Mutating a minibinder against the hydrogenase assembly protein HupF

The target is HupF, or possibly one domain of it: MCLAIPAQVQEFLEDYLIIADFGRGVKREVSIALLGEELQIGDWILIHTGYAVSKMSPEEAQETLDLWEELWKSEEERNNFLQQS

The starting design is a helical minibinder of 88 residues: SARRERLRRRHIREYKRLLLEDIRDFERWVRRRGRRFSERERRRLRRWKRILRYYYNNMSRYSSDEIVRVVINRGFFPYLALQIKKMQ

The predicted pose of the binder on its target:
Amino acid sequence: MCLAIPAQVQEFLEDYLIIADFGRGVKREVSIALLGEELQIGDWILIHTGYAVSKMSPEEAQETLDLWEELWKSEEERNNFLQQS
Amino acid sequence: SARRERLRRRHIREYKRLLLEDIRDFERWVRRRGRRFSERERRRLRRWKRILRYYYNNMSRYSSDEIVRVVINRGFFPYLALQIKKMQ
């Protein structure tokens, strides 16, 4: 089961791709092809299955991250989940 | 450009495939934990399942923004996260 996780735009690449920063040293390529609006470095985005599906306010992103951190019982669980997403 | 639009549509098609897999995983997850949910919780999960399947079945339309807003931004994933938290 793949859950949606907030991340920040780190770097723009080619062909709808970016590097997204998931925190704690985790950075991954994601597609922004689903979004109809422009992004800037540092913007928060909701990531599902390697795709940015929505832009988020910083407040929305923090609330969502707080929820996920309550669900993860250890750092290993968080890192394992982020690697699979 | 025509190349850029073809690429965008390819990304959307792949996302639809991955979303279907995720819905199937969610359905399996709910079945495995069905005895742990109250009847009220099961009714809420069935309602969300029907909503998500409805929008998946209509995702053959070309508008990516509409798909994202309707399916993802209606709160399915935050609701799922809250249900996982309740099981902790």
């Amino acid at each position: 089961m793949c859950l949606a996780i907030p991340a920040q735009v780190q770097e723009f690449l080619e062909d709808y791709l970016i590097i997204a920063d998931f925190g704690r040293g985790v950075k991954r390529e994601v597609s922004i092809a689903l979004l109809g609006e422009e992004l800037q470095i540092g913007d928060w985005i909701l990531i599902h299955t390697g795709y940015a599906v929505s832009k988020m306010s910083p407040e929305e992103a923090q609330e969502t991250l707080d929820l996920w951190e309550e669900l993860w019982k250890s750092e290993e669980e968080r890192n394992n989940f982020l690697q699979q997403s | 450009s025509a190349r850029r639009e073809r690429l965008r549509r390819r990304h959307i098609r792949e996302y639809k495939r991955l979303l279907l897999e995720d819905i199937r995983d969610f359905e399996r997850w709910v079945r495995r934990r069905g005895r742990r949910f109250s009847e009220r919780e099961r009714r809420r999960l069935r309602r969300w399942k029907r909503i998500l399947r409805y929008y998946y079945n209509n995702m053959s339309r070309y508008s990516s923004d509409e798909i994202v807003r309707v399916v993802i931004n209606r709160g399915f994933f935050p609701y799922l996260a809250l249900q996982i938290k309740k099981m902790q």

The site centres on target strands bearing S31, L46, H48, Y51 and V53. Loops containing D15, Y16, A33 and L34 lie to one side; to the other are the target's N-terminal residues, M1 to A4, and a helix bearing W68 and L71. The starting binder lays its first helix across this surface, from R3 near target D15 to W29 near target M1, while its third helix adds mostly nonpolar contacts.

All structures and outcomes here are computed predictions, and binding has not been measured. Each variant is made from the current lead, initially the starting design, and compared with it. Mutations always name binder residues.

Variant 1 carries R4K, E14L and D65E, and ranks worse. In the lead, binder R4 rests against target Y16, binder E14 grazes target Y51, and binder D65 has no steady partner. The variant cannot be placed reliably on the target, and these modest contacts do not reveal which mutation is responsible.

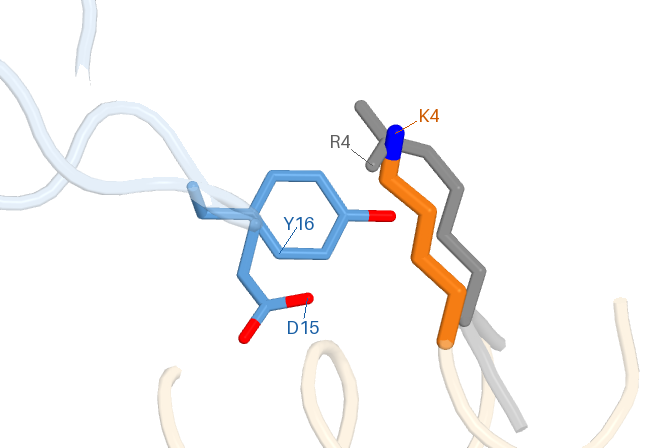
R4K beside target D15 and Y16, with the old side chain gray, the new one orange and target residues blue. Here and below, any dashes link polar atoms that lie close in one sampled model; only those that persist from model to model count as bonds in the text.

Variant 2 combines R4M, V71A and A81L, and predicted binding is essentially unchanged. The methionine keeps contact with target Y16, adds a backbone hydrogen bond to it and reaches D15. Leucine at 81 extends alanine's contact with target W68 to L3 and L71, while binder position 71 stays off the interface. The added contacts bring no net gain, so the mutations are not kept.

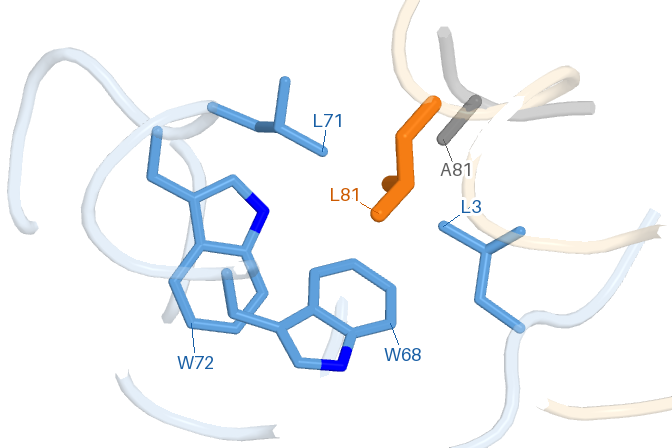
A81L among target L3, W68, L71 and W72, with the old binder laid onto the new pose.

With Y15L, D65E and P78F, variant 3 is predicted to bind far worse. Binder Y15 normally nestles among target L34, H48, Y51 and V53 and hydrogen-bonds to H48. Leucine has neither the ring nor the hydroxyl, a plausible reason why no dependable complex emerges. Replacing binder P78, which skims target L67, could also disturb the third helix.

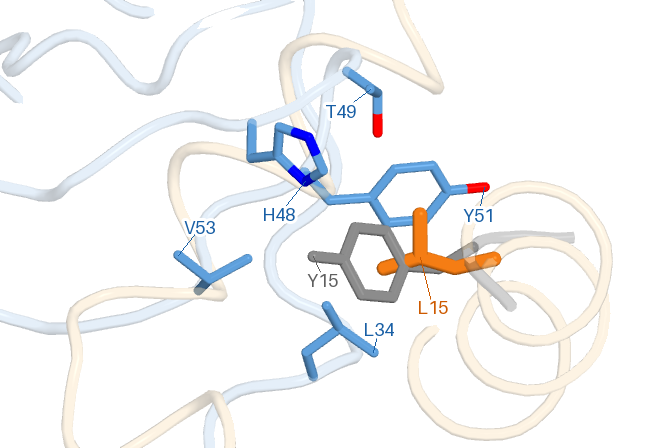
Y15L near target L34, H48, Y51 and V53, with the variant laid onto the earlier pose.

Variant 4 introduces R8Y, H11N and A81L, and ranks far worse. In the lead, binder R8 hydrogen-bonds to the backbone of target A33, and binder H11 bonds to target S31 while lying against A33 and Y51. The variant's placement is uncertain. Since A81L is tolerated in variant 2, suspicion falls on the two first-helix mutations.

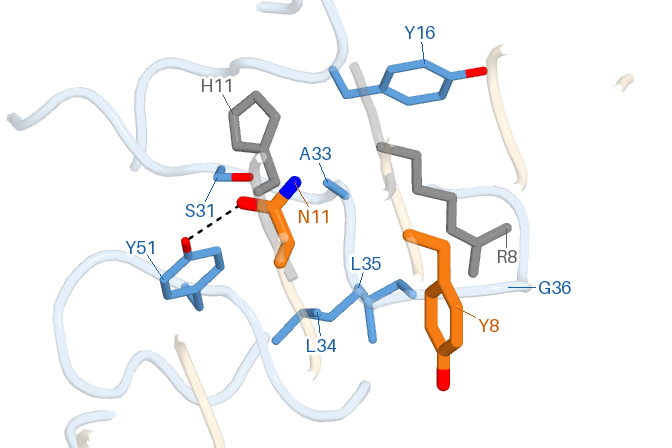
H11N and R8Y with target Y16, S31, A33 and Y51.

The mutations of variant 5, L18H, D22E and F77Y, are predicted to be harmless overall. Histidine preserves leucine's contacts with target T49 and Y51. Glutamate keeps the hydrogen bond to the backbone of target C2 but loses the one to H48. The ring at 77 trades target A4 and H48 for M1, L3 and W68, and binder E14 gains a hydrogen bond to target Y51. Gains and losses may cancel, and the lead stands.

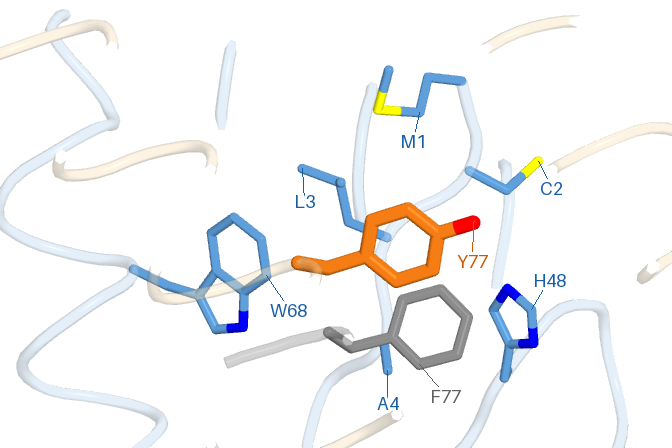
F77Y among target M1, L3, A4, H48 and W68.

In variant 6, D22I, F26I and A81Y are predicted to weaken binding greatly. Isoleucine cannot reproduce the hydrogen bonds from binder D22 to target C2 and H48, and the ring of binder F26 is no longer available to target M1. Position 81, beside target W68, also becomes much bulkier. Any of these could account for the lack of a well-defined binding mode.

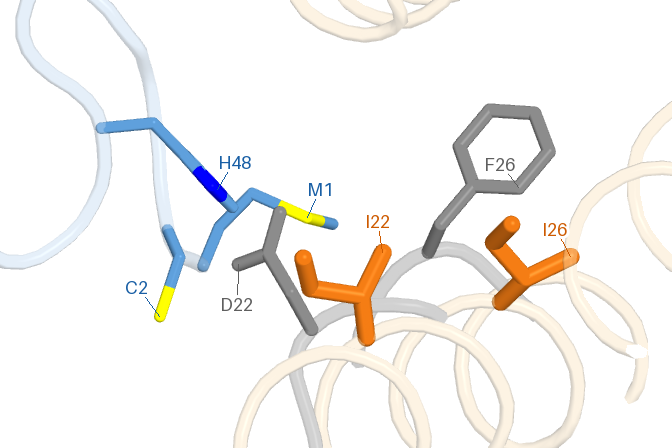
D22I and F26I beside target M1, C2 and H48.

Variant 7, with H11L, D65L and A81G, ranks far worse. No reliable arrangement is found for it. Leucine at 11 cannot supply histidine's hydrogen bond to target S31, which suggests that nonpolar bulk is insufficient here. Glycine at 81 may contribute, since it removes the methyl group facing target W68 and tends to destabilize helices.

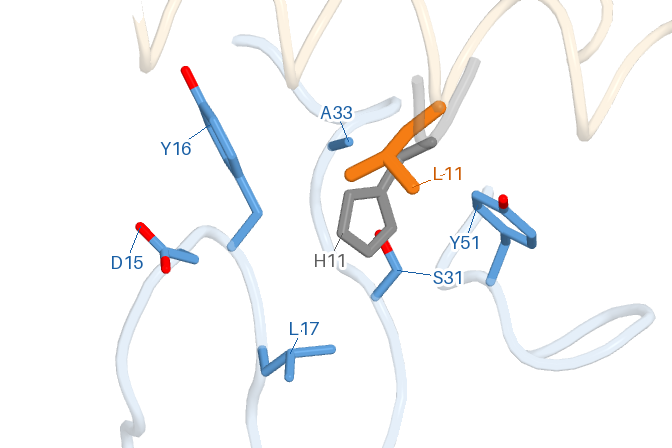
H11L surrounded by target D15, S31, A33 and Y51.

Variant 8 makes L7Y, L18Q and N73L, and predicted binding is sharply reduced. In the lead, binder L7 lies against target D15 and Y16, binder L18 covers target T49 and Y51, and binder N73 just brushes target S54. Tyrosine may crowd the first patch, or glutamine may cover the second poorly, but without a trustworthy pose these remain conjectures.

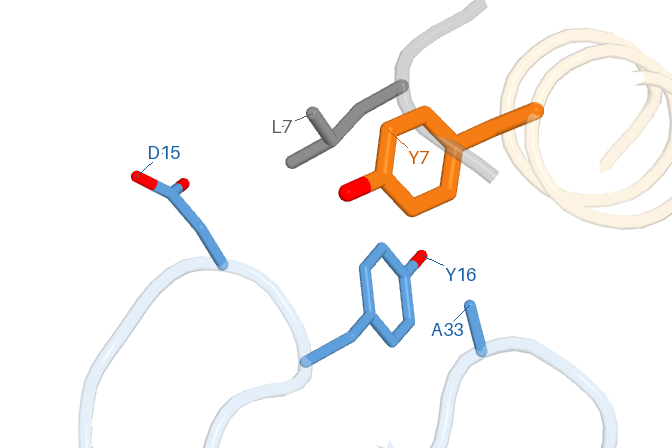
L7Y next to target D15, Y16 and A33.

H11W, L18Q and D65Q together, in variant 9, are predicted to be very harmful. The binder again has no settled position. Tryptophan can donate a hydrogen bond, but may be too large for histidine's place among target S31, A33 and Y51. L18Q is shared with variant 8, however, so it could equally be the cause.

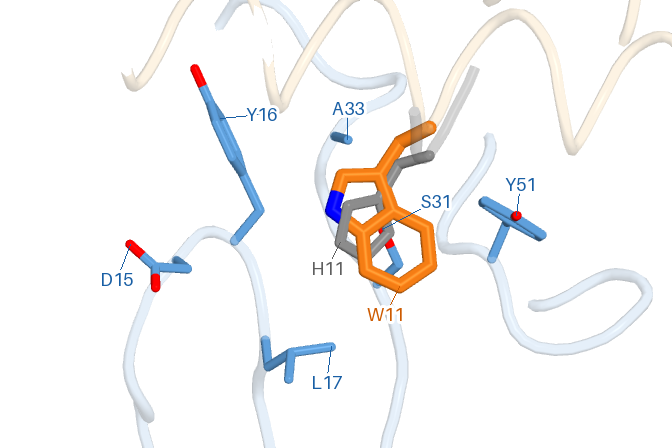
H11W with target L17, S31, A33 and Y51.

Variant 10 contains R3N, Y15R and F77L, and is predicted to bind far worse. It gives up the salt bridge from binder R3 to target D15, along with two aromatic rings that meet target H48. It also brings a charge to the largely nonpolar patch around target L34 and V53. The modelled complex is too uncertain to separate these effects.

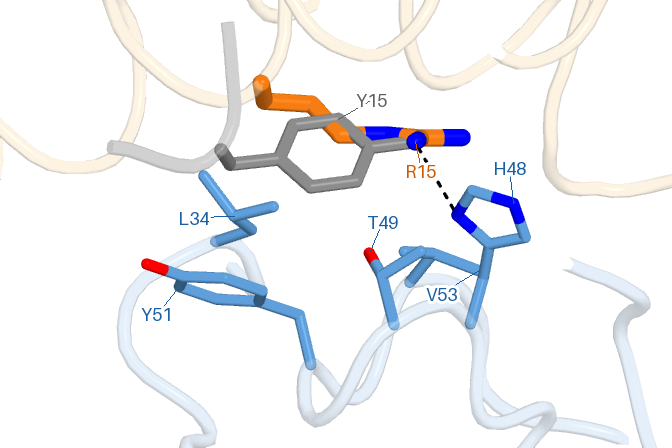
Y15R among target L34, H48, Y51 and V53.

Variant 11 carries L7V, R8Y and H11Q, and ranks worse. Valine retains contact with target D15 and Y16. Glutamine keeps the hydrogen bond to target S31 and adds backbone-mediated ones with D15 and Y51, but tyrosine loses arginine's bond to the backbone of target A33. The binder shifts, and its R4 and W29 leave their partners. Additional hydrogen bonds at one position apparently need not offset losses elsewhere.

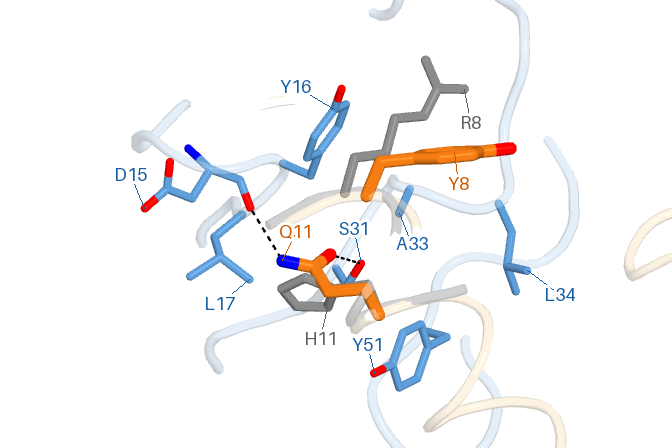
H11Q and R8Y near target D15, Y16, S31, A33 and Y51.

With V68A, N73Q and A81L, variant 12 ranks about level with the lead. In a shifted pose, binder position 68 moves from target L34 to V53, and position 81 from target W68 to L3; position 73 remains peripheral. Binder I72 gains target L46 while binder W29 loses target M1. The third helix seems able to exchange partners at little cost.

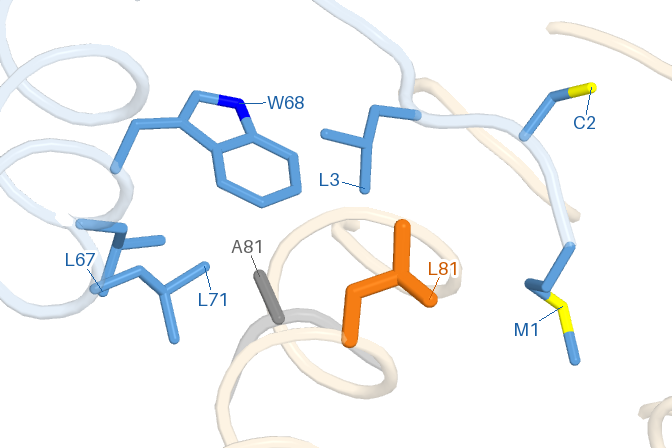
A81L alongside target L3, L67, W68 and L71.

Variant 13 combines D22E, A81M and L82M, leaving predicted binding about the same. Both methionines reach target L71, and the one at 81 also meets L3 and W68. Glutamate loses target H48 but, as in variant 5, still bonds to the backbone of target C2. That bond may be the more important job of an acid at 22.

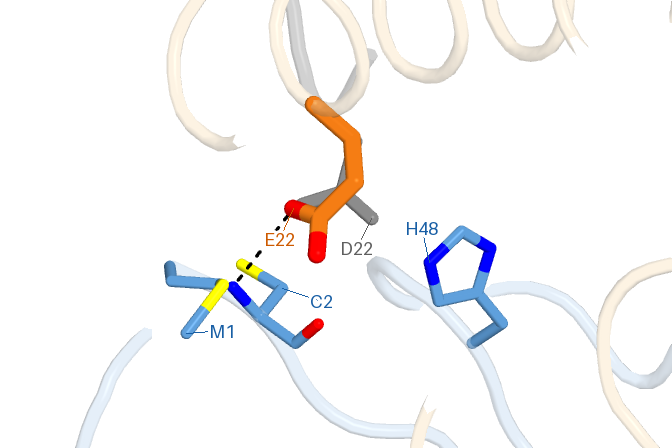
D22E facing target M1, C2 and H48.

D65N, I72M and I84Y, in variant 14, are predicted to be harmless, with no clear benefit. As the pose shifts, asparagine meets target L35 and hydrogen-bonds to the backbone of G36. Methionine keeps isoleucine's contact with target V53, and tyrosine reaches target M1. The starting design remains the current lead.

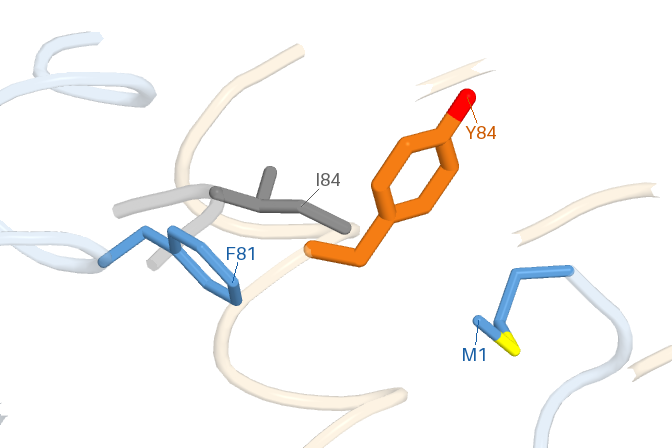
I84Y near target M1 and F81, with the old binder laid onto the new pose.

Variant 15 introduces R4L, V68A and I84L, and is predicted to bind better. Leucine at 4 rests against target D15 and makes a backbone hydrogen bond with Y16. Alanine at 68 gives up target L34 for glancing contact with V53 and S54, and position 84 stays marginal. Binder L80 loses target L3, and binder D65 approaches the similarly charged target E37, so the contacts do not readily explain the gain. This variant becomes the current lead, carrying all three mutations forward.

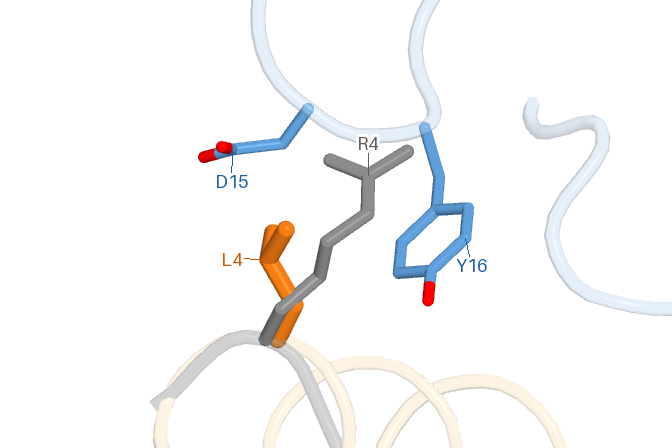
R4L beside target D15 and Y16.

Variant 16 adds L4M, K16I and K86I, which are predicted to strengthen binding greatly. Methionine settles against target Y16 and the binder shifts. Its R8 and H11 gain hydrogen bonds to the target backbone at L35 and D15, respectively, and its D65 no longer sits close to target E37, although contacts from binder A81 and L82 to target W68 and L71 disappear. Positions 16 and 86 have no steady target contact before or after, so any effect is presumably indirect. Methionine at 4 also occurs in variant 2 without benefit and cannot be given sole credit. All three mutations pass into the new lead.

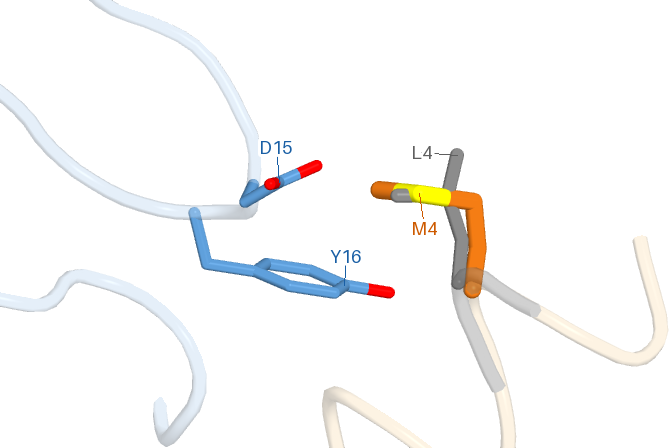
L4M with target D15 and Y16.

Variant 17, with M4P, E14V and Y15D, ranks worse than this lead. Proline only skims target Y16, and valine loses glutamate's contact with target Y51. Aspartate at 15 abandons target H48 and V53 and hydrogen-bonds to S31, while binder H11 loses its bonds to target S31 and D15. The aspartate may thus be competing with its own neighbour. Binder R3 also loses its salt bridge.

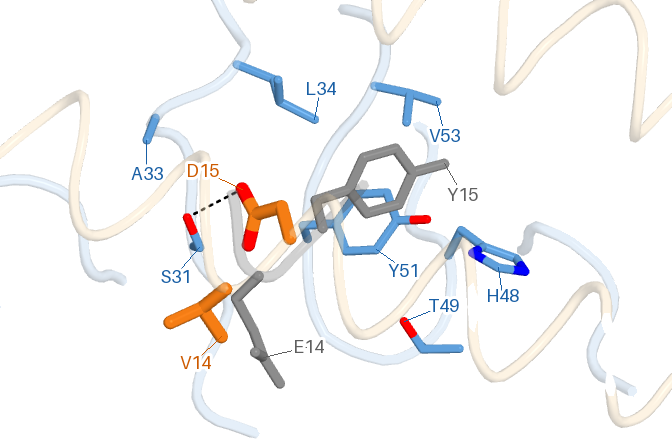
Y15D and E14V among target S31, L34, H48, Y51 and V53.

For variant 18, carrying R3Y, I12S and D25R, predicted binding is roughly unchanged. Tyrosine replaces the salt bridge to target D15 with a hydrogen bond, serine retains only a trace of isoleucine's contact with target L34, and position 25 remains at the fringe near target M1. These positions appear accommodating, but the mutations are not kept.

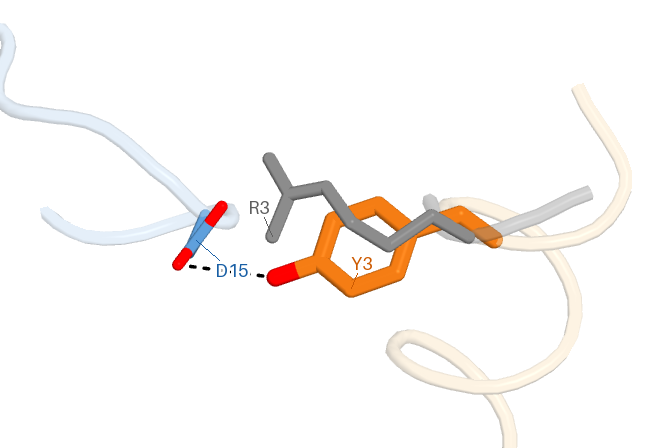
R3Y opposite target D15.

Variant 19 makes L45A, F76P and L84I, and is predicted to bind worse. In the lead, binder F76 spans target A4, L46, H48 and V53, whereas proline reaches only V53 and may distort the helix. This is the likeliest cause, since either residue at 84 meets target L67 and W68. L45A, in the second helix, is off the interface but could affect the fold. Binder R33 also loses a salt bridge to target E75.

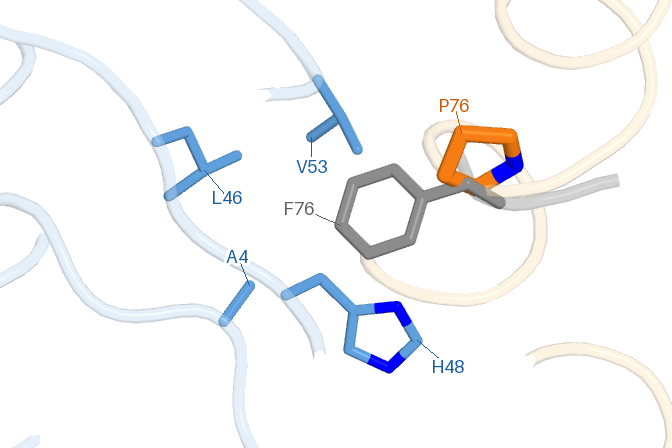
F76P near target A4, L46, H48 and V53.

The best design overall is variant 16, which differs from the start by R4M, K16I, V68A, I84L and K86I. It ranks far better than the starting design, and its interface is confidently predicted.

Its sequence is: SARMERLRRRHIREYIRLLLEDIRDFERWVRRRGRRFSERERRRLRRWKRILRYYYNNMSRYSSDEIARVVINRGFFPYLALQLKIMQ

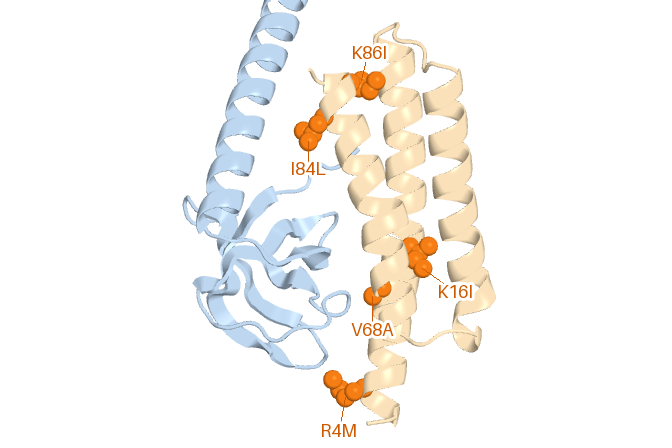
The final complex, with the target pale blue, the binder pale orange and side chains that differ from the start as orange spheres.

Against HupF, the predictions favor a helix that combines nonpolar contact with well-placed hydrogen bonds. On the binder, this means arginine at 8 for the target backbone at A33 and L35, histidine at 11 for target S31, and tyrosine at 15 to bond with target H48 amid L34, Y51 and V53. Aspartate or glutamate at 22 suits the backbone of target C2. Leucine or histidine at 18 covers target T49 and Y51, and binder M4 and L7 cover target Y16. In the third helix, the favored design sets phenylalanine at 76 against the target strands and leucines at 80 and 84 against target W68.

The predictions disfavor variants that replace binder R8, H11 or Y15, or that put glutamine at 18, isoleucine at 22 or proline at 76, though each is an inference from mutations made in groups. Enlarging binder position 81 brings no predicted gain even when it adds contacts. The improvements come from combinations of peripheral mutations that leave the central aromatic contacts and hydrogen bonds intact.